# Reading the interface between a nanobody and a bacterial cytotoxin

The target is a bacterial cytotoxin: MNFLETPRFKRAYKSLPEEAKERVKTSLRMLAVNPKHPSLHVKKIKGARDIWEARAGLDYRVTFQIVRDYFILRNVGHHDPTLRNP

The starting nanobody, numbered sequentially rather than by an antibody scheme: EVQLVESGGGLVQPGGSLRLSCAASGFSLSESPMGWFRQAPGQEREFVAWIMAVIGLTYYSDSAKGRFTISRDNAKNTVYLQMNSLKPEDTGVYFCAKLDVGSPLPKPFGSWGQGTQVTVSS

All structures and effects on binding described here come from computation, not experiment.

## Side chains of CDR2 and CDR3

Q: What does I55N, in the nanobody's CDR2, do to the starting design?

A: Predicted binding is reduced. I55 rests against target F9, Y13 and K25, and its backbone hydrogen-bonds to target E5. With asparagine, no reliable binding mode emerges, probably because a polar amide suits this aromatic patch poorly.

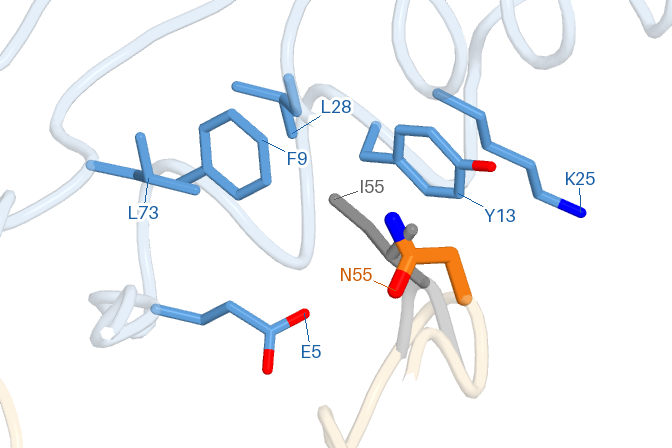
I55N laid onto the earlier pose, with the old side chain gray, the new one orange, and target residues including F9, Y13 and K25 blue. These views use one predicted model apiece and draw its polar contacts as dashes; the description keeps to bonds found in a majority of the models.

Q: How does Y59F, further along CDR2, fare?

A: It outperforms the start in silico and becomes the incumbent, the design that subsequent mutations build on. Either ring contacts target F3 and A32, and binder L99 now reaches target Y70. These nonpolar neighbours may favor a ring without a hydroxyl.

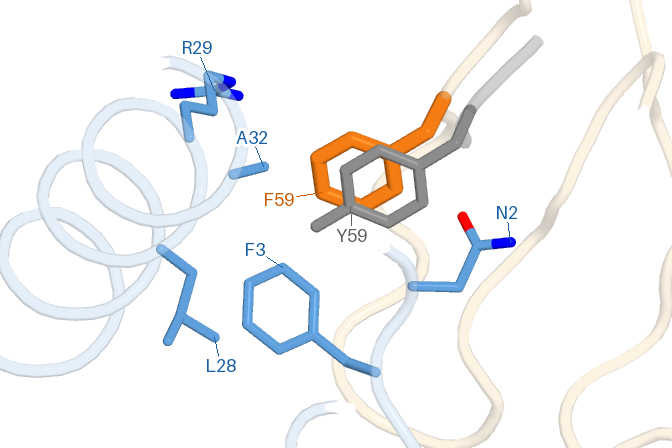
Y59F beside target F3, R29 and A32.

Q: With F59 in place, what follows from L105Q in CDR3?

A: The mutation is predicted to be deleterious. L105 has no consistent partner on the target, and glutamine only grazes target R68, so the contacts do not explain the loss.

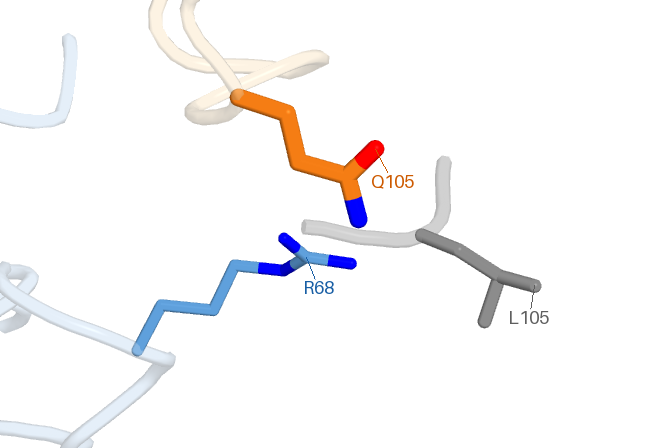
L105Q near target R68, with the old binder laid onto the new pose.

Q: And P108N, in the same loop?

A: This candidate underperforms in silico. P108 lies against target L4 and Y70, whereas asparagine makes no lasting contact. The nanobody shifts, losing the hydrogen bond from its W50 to the target F3 backbone, along with contacts from its F47 and L99. Proline probably supplies both nonpolar surface and loop rigidity.

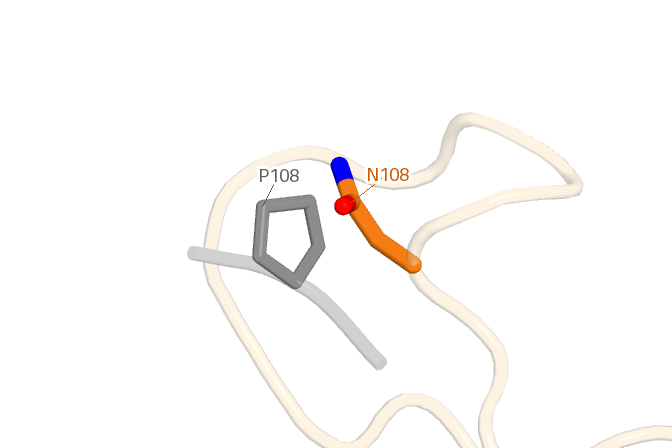
P108N, with the old binder laid onto the new pose.

## The flanks of CDR2

Q: What happens when L57F puts a ring in place of a CDR2 leucine?

A: It is expected to reduce affinity. Leucine contacts target K25 and R29, and phenylalanine adds target F3 and L28. However, binder F59 trades target A32 for N2, while binder L99 and V101 lose target Y70 and L4. The ring seems to gain its contacts at the expense of others.

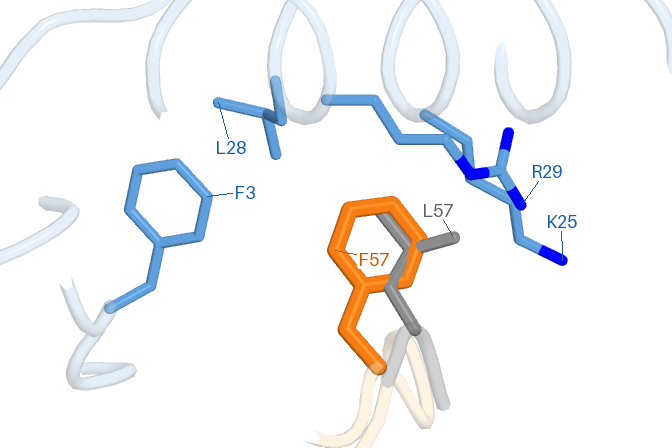
L57F among target F3, K25, L28 and R29.

Q: What about L57I, which swaps leucine for its isomer?

A: Predicted binding is sharply reduced. Leucine's fit against target K25 and R29 gives way to a complex that cannot be modelled with confidence. Together with L57F, this suggests that shape matters here beyond hydrophobicity, and L57 stays.

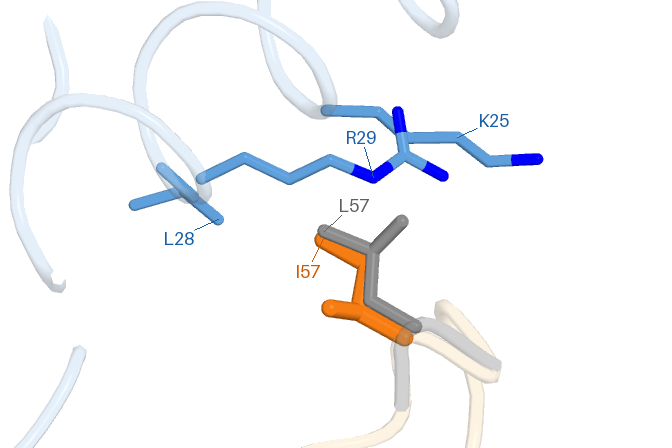
L57I beside target K25, L28 and R29.

Q: How does M52K, adding a positive charge to CDR2, compare with the incumbent?

A: It underperforms by a wide margin in silico. Methionine lies against target F3 and E5, while the lysine candidate finds no dependable placement. Pairing with E5 might look attractive, but the cost of burying a charge beside F3 plausibly outweighs it.

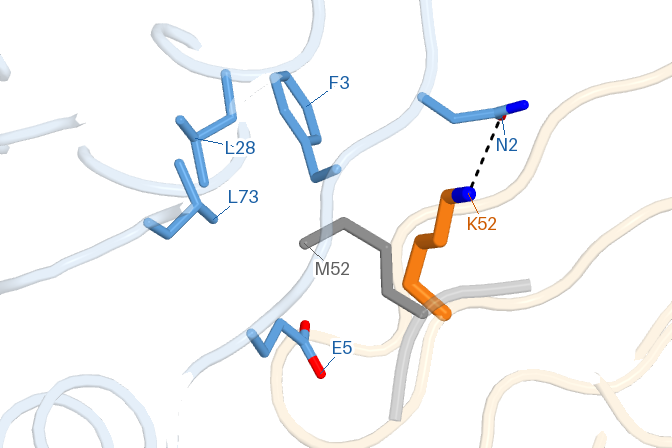
M52K with target F3, E5 and L28.

Q: What is the effect of W50D, at the start of CDR2?

A: It is predicted to be neutral, and the incumbent keeps W50. Tryptophan contacts target N2, L4 and Y70 and hydrogen-bonds to the target F3 backbone. Aspartate merely brushes N2, and binder L99 loses Y70. The contacts do not explain why so much can go at so little cost.

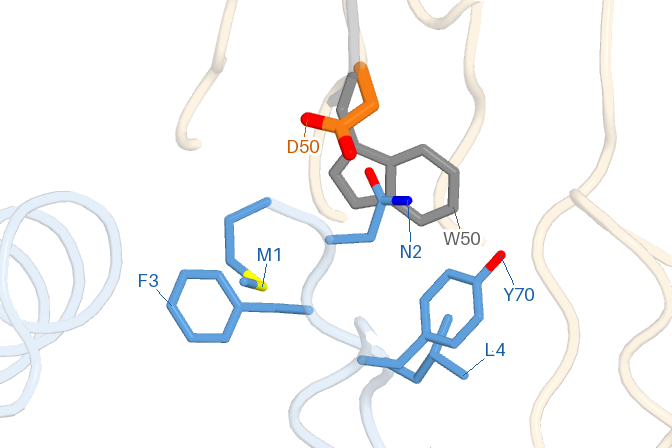
W50D near target N2, F3, L4 and Y70.

## CDR3 and the tip of CDR2

Q: How does the opposite exchange, D100W in CDR3, turn out?

A: Predicted binding is essentially unchanged, so D100 remains. Both side chains only skim target L4, suggesting that the large ring finds little to rest on.

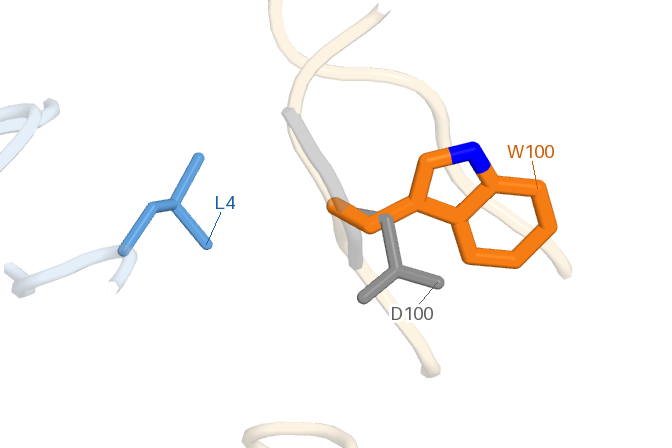
D100W beside target L4.

Q: What does V54N do at the tip of CDR2?

A: It is expected to reduce affinity greatly. V54 nestles against K10, Y13 and K14 on a target helix, with a backbone hydrogen bond to target E5. The asparagine candidate has no convincing docked position. Valine probably suits the tyrosine ring and the lysines' hydrocarbon stems better than an amide does.

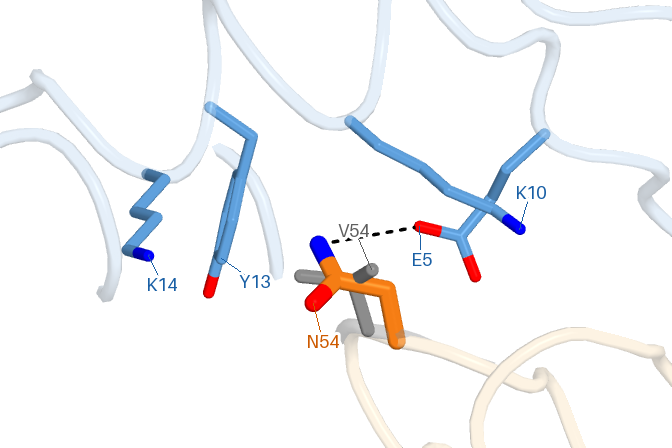
V54N with target E5, K10, Y13 and K14.

Q: And A53T, next door?

A: The mutation is predicted to be strongly deleterious. A53 hydrogen-bonds to target E5 through its backbone, and with threonine the binding mode becomes uncertain. A branched side chain may crowd the turn that presents this backbone.

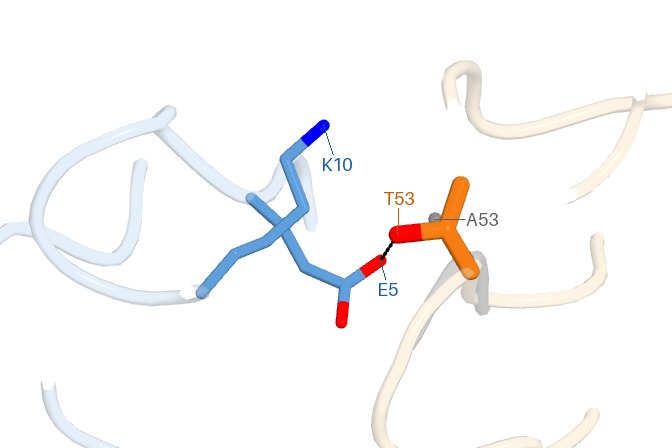
A53T near target E5 and K10.

Q: Back in CDR3, where does P106N rank?

A: It performs about level with the incumbent in silico and is not adopted. Proline leans on target I72, while asparagine makes only glancing contact with target V67 and I72. This proline appears less important than binder P108.

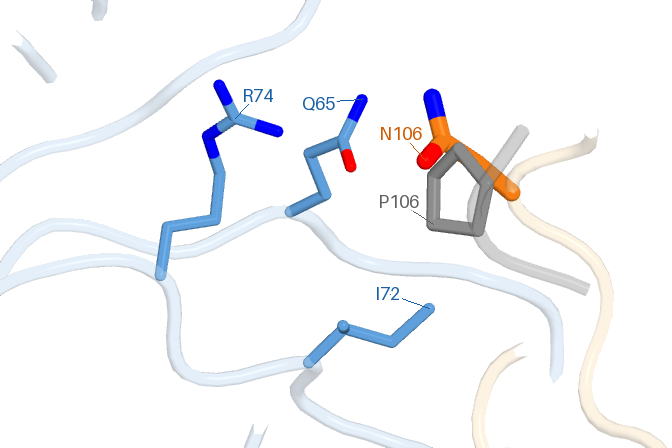
P106N beside target Q65, I72 and R74.

Q: What comes of I55V, which shortens a CDR2 side chain by one carbon?

A: Predicted binding is improved, making I55V/Y59F the incumbent. Valine keeps the backbone bond to target E5 and the contacts with target F9, Y13 and K25, and adds L28. The nanobody shifts: its F47 leaves target N2, and its W50 loses target L4 and the bond to F3. The smaller side chain may let the loop settle more snugly.

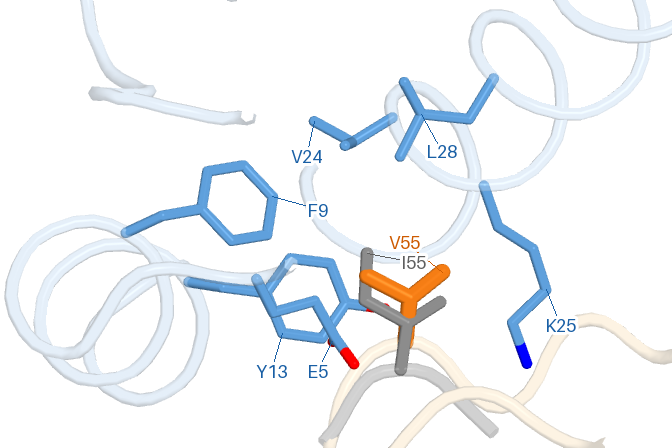
I55V among target F9, Y13, K25 and L28.

Q: From there, how does the longer side chain of V55M do?

A: It underperforms in silico, so V55 stays. Methionine retains valine's partners and adds target V24, while another shift restores the lost contacts of binder F47 and W50. Those gains do not explain the result, though confining a flexible side chain may carry a cost.

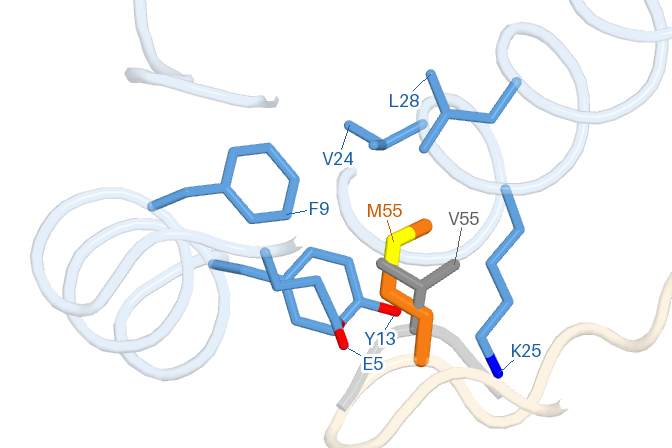
V55M among target F9, Y13, V24 and L28.

## CDR1 and CDR3

Q: What does P33A, in CDR1, do to the incumbent?

A: It is expected to enhance affinity greatly and is carried forward. Proline has no persistent target contact, and alanine only lightly meets target F3 and L4. Yet the nanobody repositions: its F47 regains target N2, and its W50 regains target L4 and the bond to F3, although its L57 loses target L28. The benefit is probably indirect, with a small residue letting its neighbours seat better.

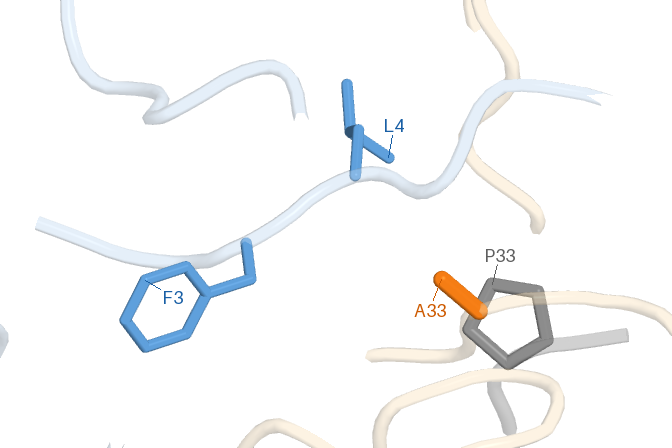
P33A beside target F3 and L4.

Q: With A33 in place, how does P108D in CDR3 fare?

A: Predicted binding is reduced. P108 now sits against target L4, V67, Y70 and I72, whereas aspartate hardly reaches target R68. Binder W50 also loses packing against target F3 and Y70, and binder M52 against target L28. As with P108N, a polar residue seems a poor match for this hydrophobic surface.

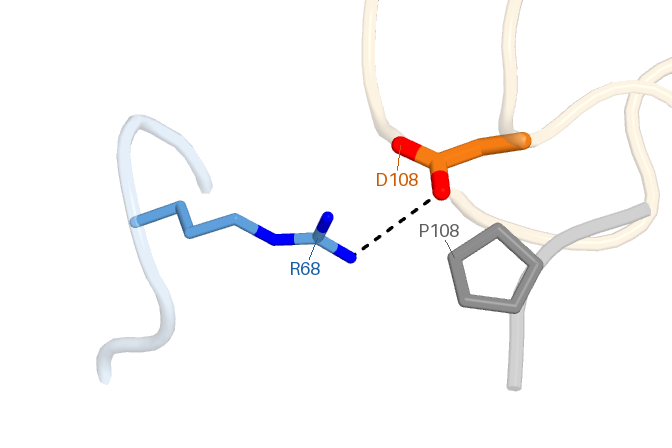
P108D near target R68, with the old binder laid onto the new pose.

Q: What happens when A33Y places a ring in CDR1?

A: A large drop in affinity is predicted. Tyrosine presses on target F3, which alanine only brushes, but binder W50 loses its packing and hydrogen bond there, and binder F47 leaves target N2. A salt bridge from binder E31 to target K10 and a contact from binder L57 to target L28 do not compensate. The ring probably displaces its neighbours.

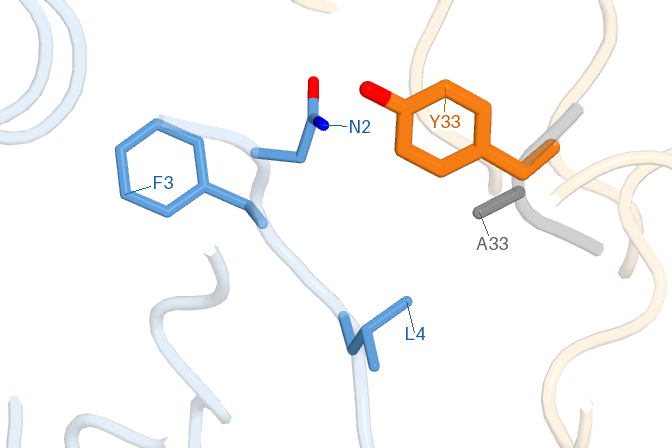
A33Y with target N2, F3 and L4.

## The whole interface

The best candidate is P33A/I55V/Y59F, which far outperforms the start in silico and has a confidently modelled interface.

Its sequence: EVQLVESGGGLVQPGGSLRLSCAASGFSLSESAMGWFRQAPGQEREFVAWIMAVVGLTFYSDSAKGRFTISRDNAKNTVYLQMNSLKPEDTGVYFCAKLDVGSPLPKPFGSWGQGTQVTVSS

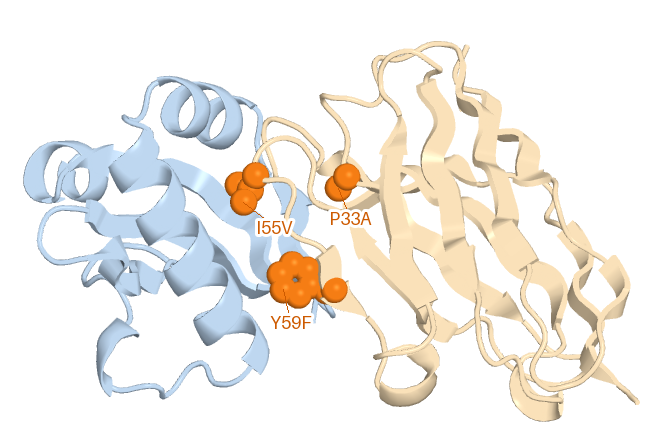
The final complex, with the target pale blue, the nanobody pale orange and the side chains of P33A/I55V/Y59F as orange spheres.

The predictions favor a closely fitted, nonpolar CDR2. Binder A53, V54 and V55 offer backbone hydrogen bonds to target E5, while the valines meet the helical surface around target Y13. Beside them, the preferred binder residues are methionine at 52, leucine at 57 and phenylalanine at 59. Against the target's strands, the models favor proline at binder position 108 and a small alanine at 33. Binder positions 50, 100 and 106 each tolerate the one substitution tried, while L105 is preferred to glutamine for no evident reason.

The predictions disfavor polar or charged replacements at binder positions 52, 54, 55 and 108, early side-chain branching at 53 or 57, aromatic bulk at 33 or 57, and methionine in place of valine at 55. On this target, modelled binding appears to depend more on how well each side chain fits than on how many residues it touches.